# Reshaping a Helical Minibinder Against an SCP2 Domain

The target is an SCP2 domain-containing protein from Gammaproteobacteria.

Target sequence: MDITLLLNTWQEALKDRFRSGFLPIEDTIFQFQFEAQAEAPLFLTANQQAFALFPGTHQVPTLTLFVSDHATALRLLTGEEDGMTAFMAGSYRADGNIILSQLLLYVFQQPALLQTQEVID

Starting minibinder sequence: EEEEEEQEERRIMYGDYLQFMEYLREFFRENGLEGFEPVIEPYLEEFYGLDPDDEEEYERIEEIFRRAWRVFRRAVQELFERQEERERERERER

Predicted starting complex, target first:
């Protein structure tokens, strides 16, 4: 697995989606761990100004997200996969502040996409 | 044996749902969204009284979780709209 190519793919998919207003001022560190064969871990840092992607495992992440594979995690971040459905199906779990994990998803999603998915109520 | 595994899976998911509910209340308080607390309080009270080991009650637990998630989405949308409105007002006032 070429982690550099993966991180570049994530960067390109997410760079125009970042909306920092939901996050705290200080850096939040989102660790991703994966269940699928040999999918290398990575972490994302985010604050009120920017996000960044790094390979590997941070020593003291704010939150760890356990996801089935890299592709599922990216689809969750872009809104191509519904977070509630994935969470209830067990495709994605959080260790720690689960609400913060959902705010991370919304940081990268467009409001119009969220409105389309929220027609139920 | 299989029944024990299914019950363990439900208990694990129930723990995740419970953490979501507890953090959701903190989220409302920390972000000036206390108006959403009455919307979820009746569901939370029912949720805490349900038995995740009972299959019919577990279905209700899942339905309550879905409702709580939808309320959470509305709360996040409200927070986003407030931020956009404040930014527009600052631009007009300099």
């Amino acid at each position: 697995m070429d982690i550099t190519l993966l991180l570049n793919t994530w960067q390109e998919a997410l760079k125009d989606r970042f909306r920092s207003g939901f996050l705290p001022i200080e850096d939040t560190i989102f660790q991703f761990q994966f269940e699928a064969q040999a999918e290398a871990p990575l972490f994302l840092t985010a604050n009120q100004q920017a996000f960044a992607l790094f390979p590997g495992t941070h020593q003291v992440p704010t939150l760890t997200l356990f996801v089935s594979d890299h592709a599922t995690a990216l689809r969750l971040l872009t809104g191509e996969e519904d977070g509630m459905t994935a969470f209830m199906a067990g495709s994605y779990r959080a260790d720690g502040n689960i609400i913060l994990s959902q705010l991370l998803l919304y940081v990268f999603q467009q409001p119009a996409l969220l409105q389309t998915q929220e027609v139920i109520d | 044996e299989e029944e024990e595994e299914e019950q363990e899976e439900r208990r694990i998911m129930y723990g995740d749902y419970l953490q979501f509910m507890e953090y959701l209340r903190e989220f409302f308080r920390e972000n000036g969204l206390e108006g959403f607390e009455p919307v979820i309080e009746p569901y939370l009270e029912e949720f805490y009284g349900l038995d995740p080991d009972d299959e019919e009650e577990y279905e209700r637990i899942e339905e309550i979780f879905r409702r709580a998630w939808r309320v959470f989405r509305r709360a996040v949308q409200e927070l986003f709209e407030r931020q956009e409105e404040r930014e527009r007002e600052r631009e007009r006032e300099r």

The structures here are modelled, and every change in binding is a computer's estimate from those models, not a laboratory measurement.

## 1. W69K and R73V

Made together on the starting design, which is the first best design so far, W69K and R73V are predicted to be strongly unfavorable for binding. Both positions lie on the binder's helix 3. W69 rests against the target's G83, M84, F87 and Q102, while R73 forms a salt bridge with target D82 and a hydrogen bond to target Y106. In the variant, neither K69 nor V73 is placed with any confidence. A likely reason is that a flexible, charged lysine is a poor substitute for a broad aromatic ring on this largely nonpolar patch, but the pair doesn't show how much each mutation costs. The starting design stays in place.

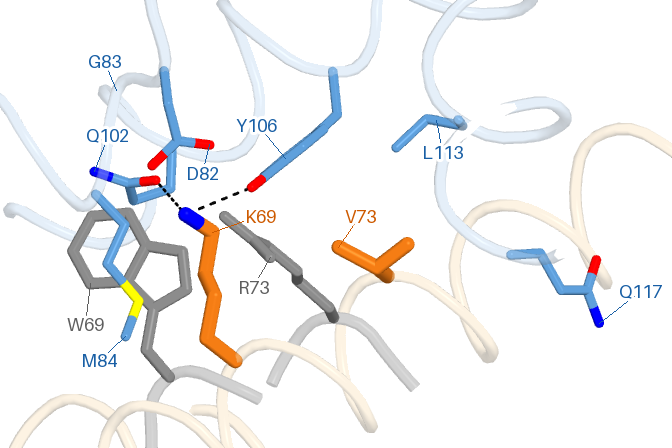
W69K and R73V near target D82, G83, M84, Q102 and Y106, with old side chains in gray, new ones in orange and the target in blue. The close-ups each come from a single predicted structure, whose polar contacts are dashed; the text goes by what most predictions agree on, which may be fewer bonds.

## 2. F80V and Q83S

The affinity conferred by F80V with Q83S is predicted to be about equal to that of the best design so far. These positions sit further along helix 3. F80 touches the target's R19, F22 and P111, and V80 keeps only F22. Q83 contacts target G21, and so does the shorter S83. The binder's V76 also loses its contact with target F22. The expected affinity holds despite the thinner contacts, perhaps because the smaller nonpolar valine still covers part of F22. The variant isn't carried forward.

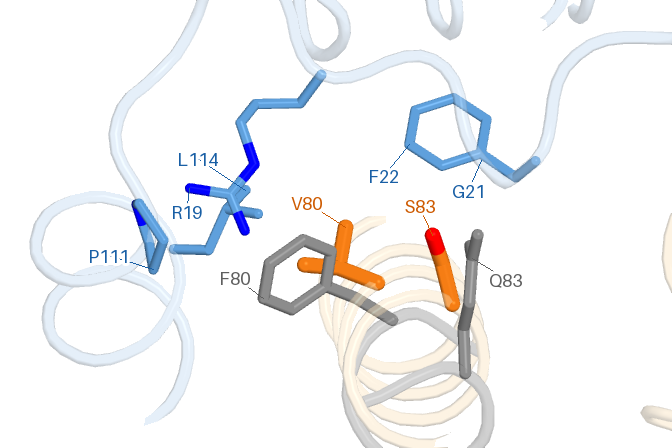
F80V and Q83S beside target R19, G21, F22 and P111.

## 3. R66Q

The complex between the target and the R66Q variant is predicted to bind about as tightly as the best design so far. R66, on helix 3, lies against two target methionines, M84 and M88, and Q66 lies against the same two. Nearby, the binder's F80 trades target P111 for Q110. Arginine's positive charge has no acidic partner in the modelled contacts here, which may be why a neutral side chain does equally well. The best design so far keeps R66.

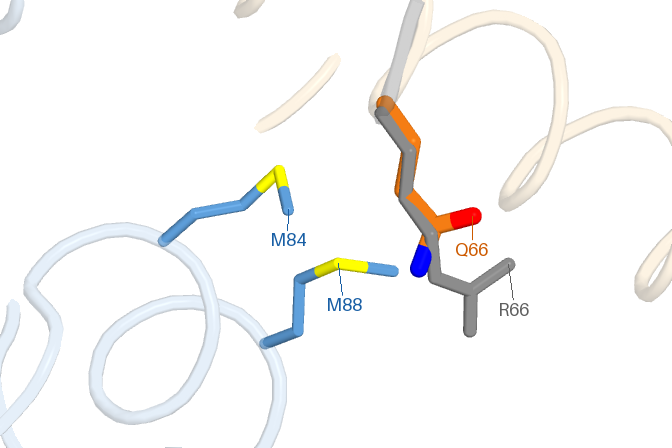
R66Q next to target M84 and M88.

## 4. Y17S

With Y17S on this binder, the target is predicted to be bound much more loosely. Y17 is on helix 1, where its ring packs against target F87 and M88. S17 has no confidently modelled position. Serine is small and polar, so it probably leaves these two nonpolar target residues without a partner. This is a single mutation, so the large predicted loss belongs to position 17 alone. Y17 stays.

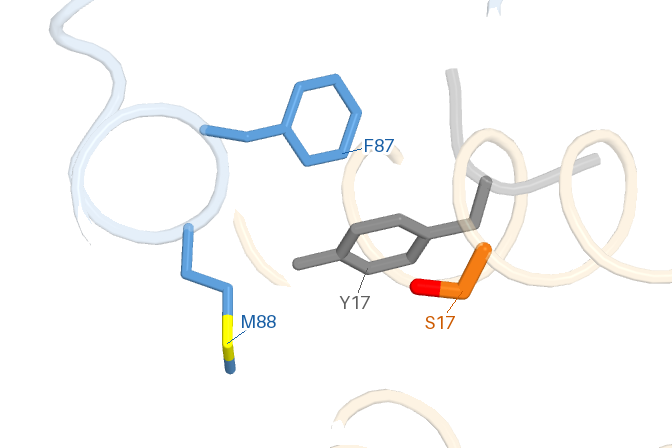
Y17S facing target F87 and M88.

## 5. R73I

The predicted outcome of R73I for engagement of the target is essentially no change. R73 begins with a salt bridge to target D82 and a hydrogen bond to target Y106. I73 gives up both and keeps only nonpolar packing on Y106, and the binder's F80 loses target P111. Packing on the tyrosine may offset the lost polar contacts. The result also hints that W69K did much of the damage in the first variant, though that one carried valine at 73, not isoleucine. R73 is retained.

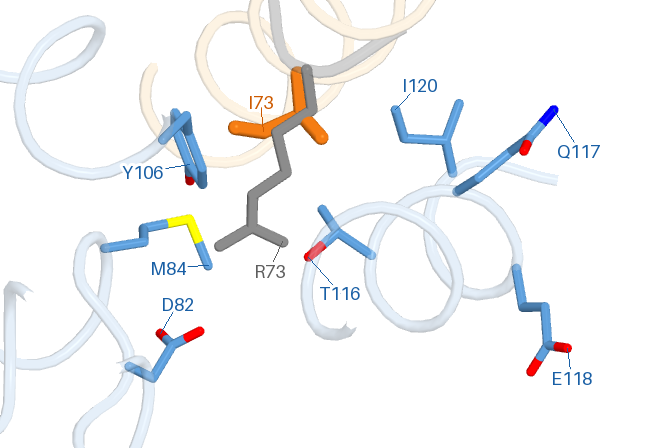
R73I near target D82, M84 and Y106.

## 6. Y23Q and V76A

The predicted effect of Y23Q with V76A on binding is favorable. On helix 1, Y23 packs against the target's G96, N97 and I99. The side chain of Q23 instead hydrogen-bonds to the backbone of G96, I98 and I99, while still packing on N97 and I99. On helix 3, V76 touches target F22 and Y106, whereas the smaller A76 makes only marginal contact with L103 and Y106. The binder's F80 gains contact with Y106. The amide of glutamine suits exposed backbone groups, which may account for the gain, but V76A could contribute too. Both mutations are carried forward.

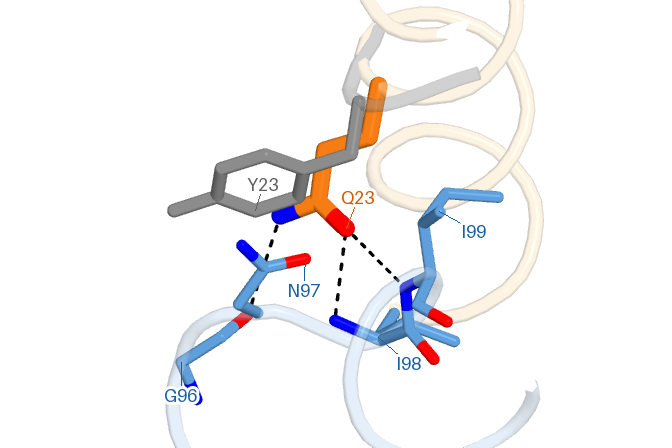
Y23Q, from the variant that also carries V76A, beside target G96, N97, I98 and I99.

## 7. E9R

E9R is predicted to be neutral for binding. Position 9 lies early in helix 1, and neither the original glutamate nor the new arginine has a steady contact with the target. The only listed difference is elsewhere, where the binder's Q23 loses its packing on target I99. Reversing a charge probably matters little when no target residue is close enough to feel it strongly. The best design so far keeps E9.

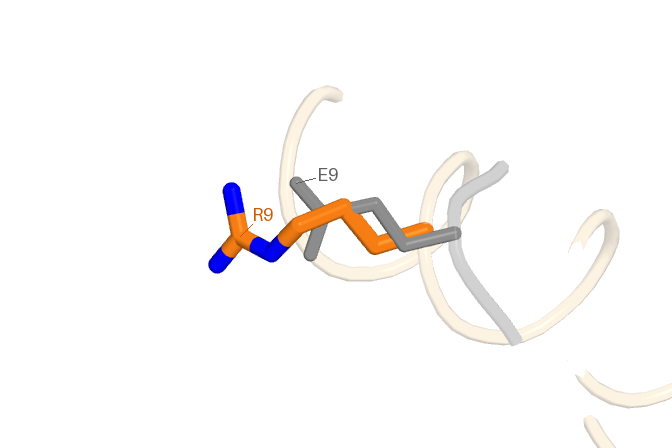
E9R, with no target residue close enough to be drawn.

## 8. F20L and F80A

The affinity conferred by F20L with F80A is predicted to trail that of the best design so far. F20, on helix 1, packs on target I98 and I99, and L20 touches the same pair. F80, on helix 3, now reaches target F22, Y106 and V107, but A80 keeps only F22. Q23 again loses its packing on I99. Both mutations shrink a nonpolar side chain, so less buried surface is a reasonable explanation, although the two effects can't be separated. Neither mutation is kept.

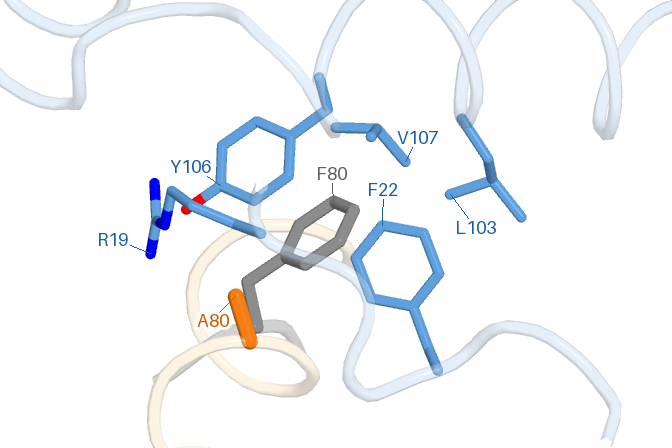
F80A, from the variant that also carries F20L, near target R19, F22, L103, Y106 and V107.

## 9. W69Y

The complex between the target and the W69Y variant is predicted to bind more tightly than the best design so far. W69 packs on target G83, M84, F87 and Q102. Y69 touches fewer residues, keeping M84 and Q102, but adds a hydrogen bond to Q102. Tyrosine remains aromatic while offering a hydroxyl, and that combination may suit a site where a methionine and a glutamine lie side by side in reach. Q23 loses packing on I99, evidently without spoiling the predicted gain. W69Y joins the best design so far.

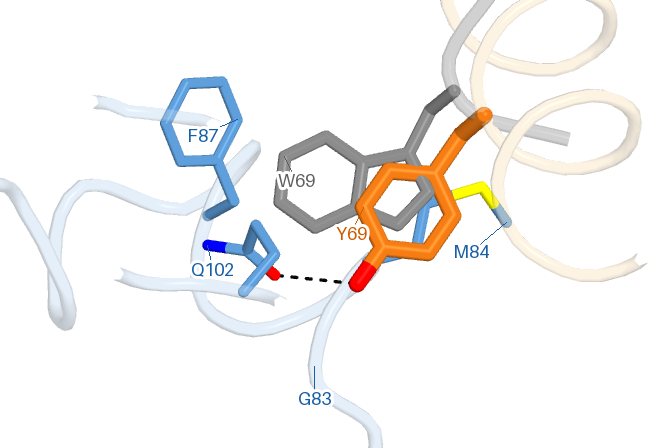
W69Y against target G83, M84, F87 and Q102.

## 10. Y69M and E84D

With Y69M and E84D on this binder, the target is predicted to be bound more loosely. M69 still packs on target M84 and Q102, but the hydrogen bond to Q102 is gone. Further along helix 3, D84 preserves the salt bridge that E84 makes with target R19. Since methionine can't replace tyrosine's hydroxyl, the lost hydrogen bond is the likelier cause, though the shorter acid at 84 isn't ruled out. Y69 and E84 remain.

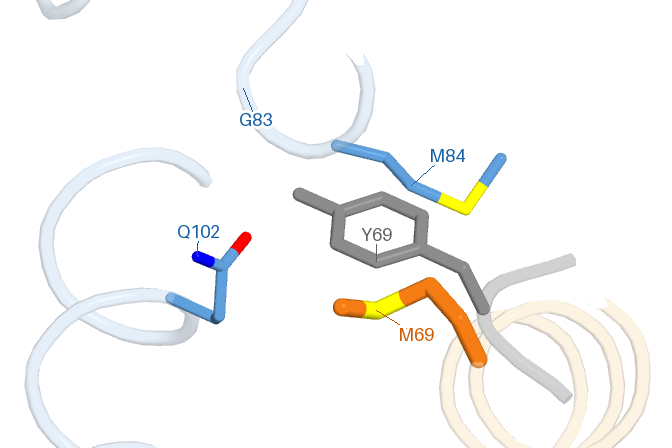
Y69M, from the variant that also carries E84D, near target G83, M84 and Q102.

## 11. Y17H and E62D

The predicted outcome of Y17H with E62D for engagement of the target is a large loss. Y17 packs on target F87 and M88, while H17 holds on to F87 only. On helix 3, E62 and its shorter replacement D62 both touch target M88. The binder's F80 picks up target Q110. Histidine is aromatic but smaller and more polar than tyrosine, so it may be a weaker partner for M88. The earlier serine variant also points to position 17, but E62D hasn't been tested alone. The best design so far is unchanged.

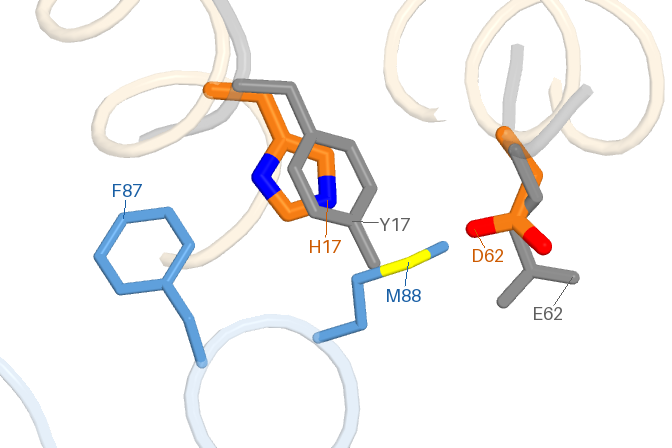
Y17H and E62D around target F87 and M88.

## 12. F72V and F80M

The predicted effect of F72V with F80M on binding is unfavorable. F72, on helix 3, packs on target I99, Q102, L103 and Y106, and V72 retains only I99. F80 and M80 both contact target F22. Elsewhere on the binder, R73 gains packing on Y106 and L24 loses I99. Valine is much smaller than phenylalanine, so the contacts lost at 72 offer the clearest explanation, but F80M may share the blame. Both phenylalanines stay.

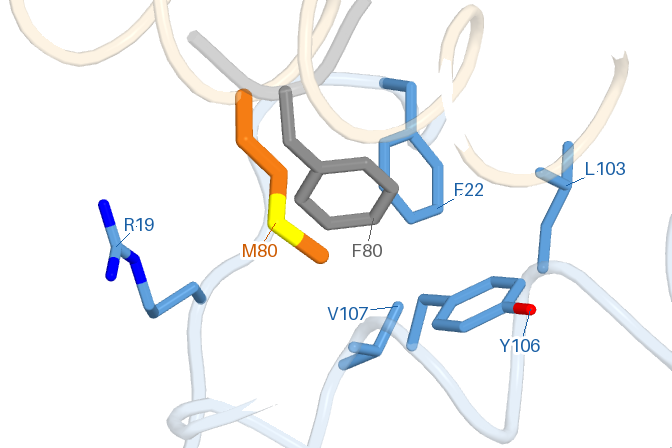
F80M, from the variant that also carries F72V, near target R19, F22, L103, Y106 and V107.

## 13. F80E and E84R

F80E with E84R is predicted to be roughly neutral for binding. At the outset, F80 packs on target F22 and E84 forms a salt bridge with target R19. In the variant, E80 takes over the salt bridge with R19, still packs on F22 and adds a hydrogen bond to Y106, while R84 has no steady target contact. The binder's Q77 also gains packing on Y106. An acid facing R19 seems to be preserved by moving it from 84 to 80, which could explain the balance. The best design so far keeps F80 and E84.

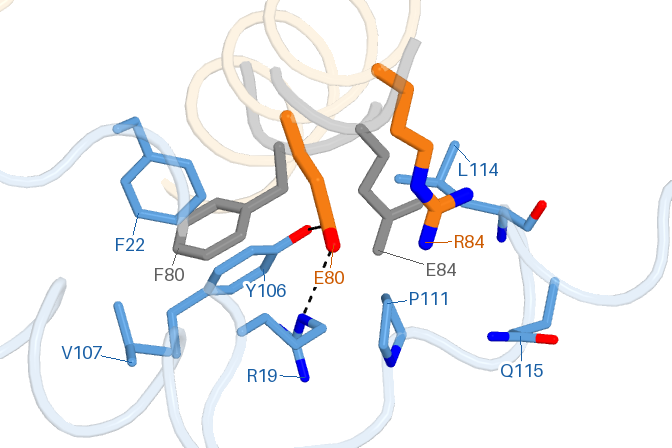
F80E and E84R near target R19, F22, Y106 and V107.

## 14. F65M

The affinity conferred by F65M is predicted to trail that of the best design so far. F65, on helix 3, packs on target F87 and M88, the same two residues that Y17 touches from helix 1. M65 keeps M88 but loses F87. Methionine is nonpolar but lacks an aromatic ring, which may make it a poorer match for F87. With only one mutation made, the predicted loss can be assigned to this position. F65 stays.

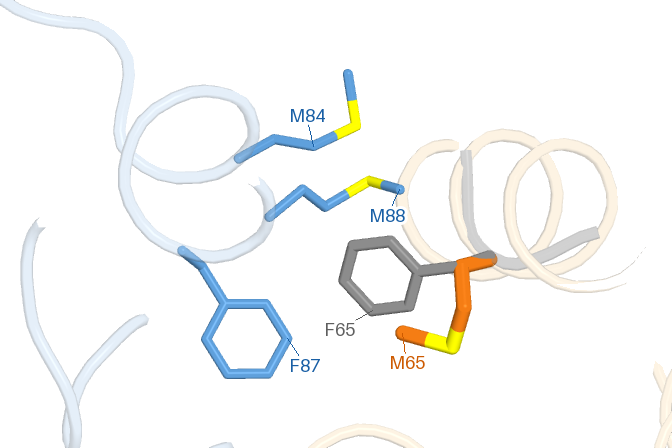
F65M beside target M84, F87 and M88.

## 15. I12H and D16L

The complex between the target and the variant with I12H and D16L is predicted to bind more tightly than the best design so far. Both positions are on helix 1. I12 only grazes target R93, and H12 makes no steady contact. D16 packs on target F87 and forms a salt bridge with R93, whereas L16 lightly touches F87 and I98. The binder's Q19 also loses its packing on I98. The contacts don't explain this gain, since they mostly diminish, and the pair leaves the source unresolved. Both mutations are carried forward.

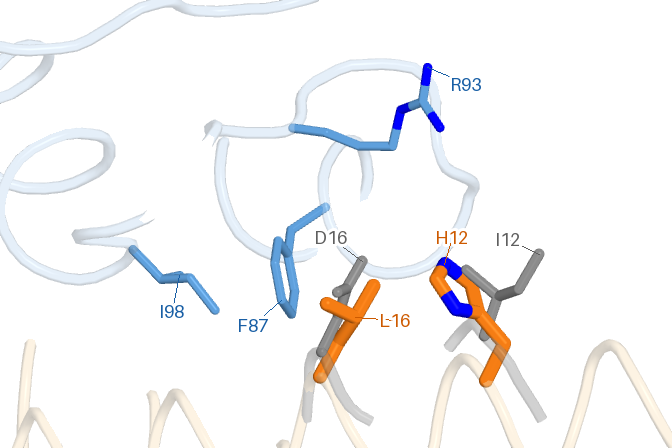
I12H and D16L near target F87, R93 and I98.

## 16. M13P and Q19F

With M13P and Q19F on this binder, the target is predicted to be bound more loosely. M13 packs on target M88, and P13 has no steady contact. Q19 barely reaches target I98, while F19 packs on it. Around them, L16 and F20 gain F87, but Q23 loses its hydrogen bonds to the backbone of G96 and I99 and its packing on N97, gaining only packing on I99. Proline is generally a poor fit within a helix, so M13P is a plausible culprit, but Q19F can't be cleared. Neither is adopted.

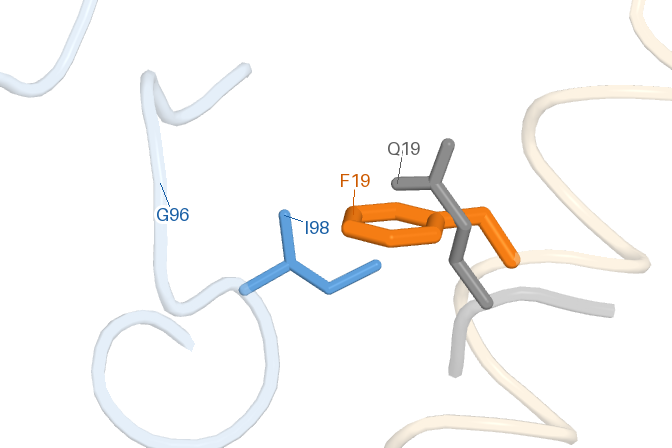
Q19F, from the variant that also carries M13P, near target G96 and I98.

## 17. Q83I

The predicted outcome of Q83I for engagement of the target is no real change. Q83, on helix 3, packs on target G21. I83 does the same and also reaches target F22. The additional nonpolar contact brings no clear predicted benefit, perhaps because this spot contributes little to binding. Q83 is kept.

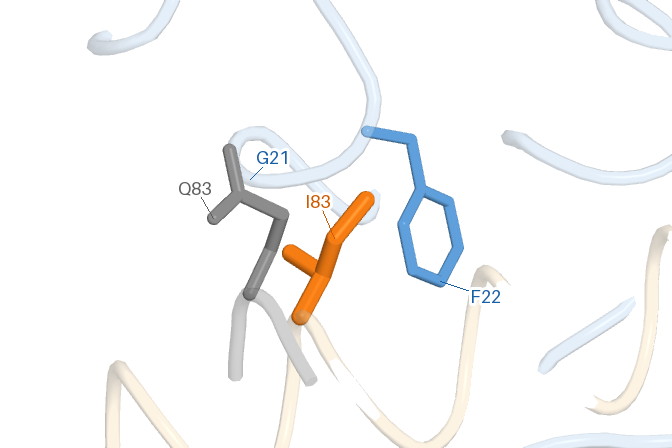
Q83I beside target G21 and F22.

## What this target wants from a binder

The overall best design carries I12H, D16L, Y23Q, W69Y and V76A, and its predicted affinity is far better than that of the starting design.

Final sequence: EEEEEEQEERRHMYGLYLQFMEQLREFFRENGLEGFEPVIEPYLEEFYGLDPDDEEEYERIEEIFRRAYRVFRRAAQELFERQEERERERERER

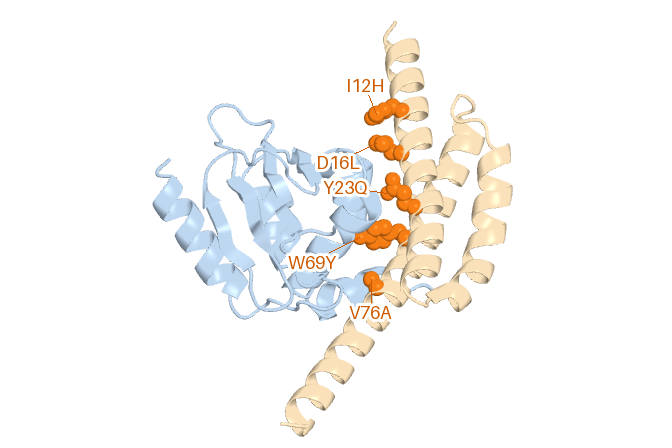
The whole final complex, with the target in pale blue, the binder in pale orange and the side chains changed from the start as orange spheres.

The predictions favor aromatic side chains facing target F87 and M88. Position 17 wants tyrosine: serine alone is very costly, and histidine fares just as poorly in a pair. Position 65 wants phenylalanine over methionine. At 69, tyrosine is favored over tryptophan, while lysine and methionine both appear in losing pairs.

Near target G96 to I99, glutamine at 23 is a promising way to reach exposed backbone, though its gain came alongside V76A. Large nonpolar side chains at 20 and 72 look worth keeping, but each was only reduced together with F80. Position 80 itself is harder to read, since valine and glutamate were tolerated in pairs, while alanine and methionine appeared in weaker ones. An acid near target R19, at 84 or perhaps 80, seems sensible.

Positions 9, 66, 73 and 83 accept the single changes tried, so they offer room for other design needs. Leucine at 16 with histidine at 12 is favored as a pair, for reasons the contacts leave open. The predictions advise against a small polar residue at 17 and, less certainly, a lysine at 69 or a proline at 13.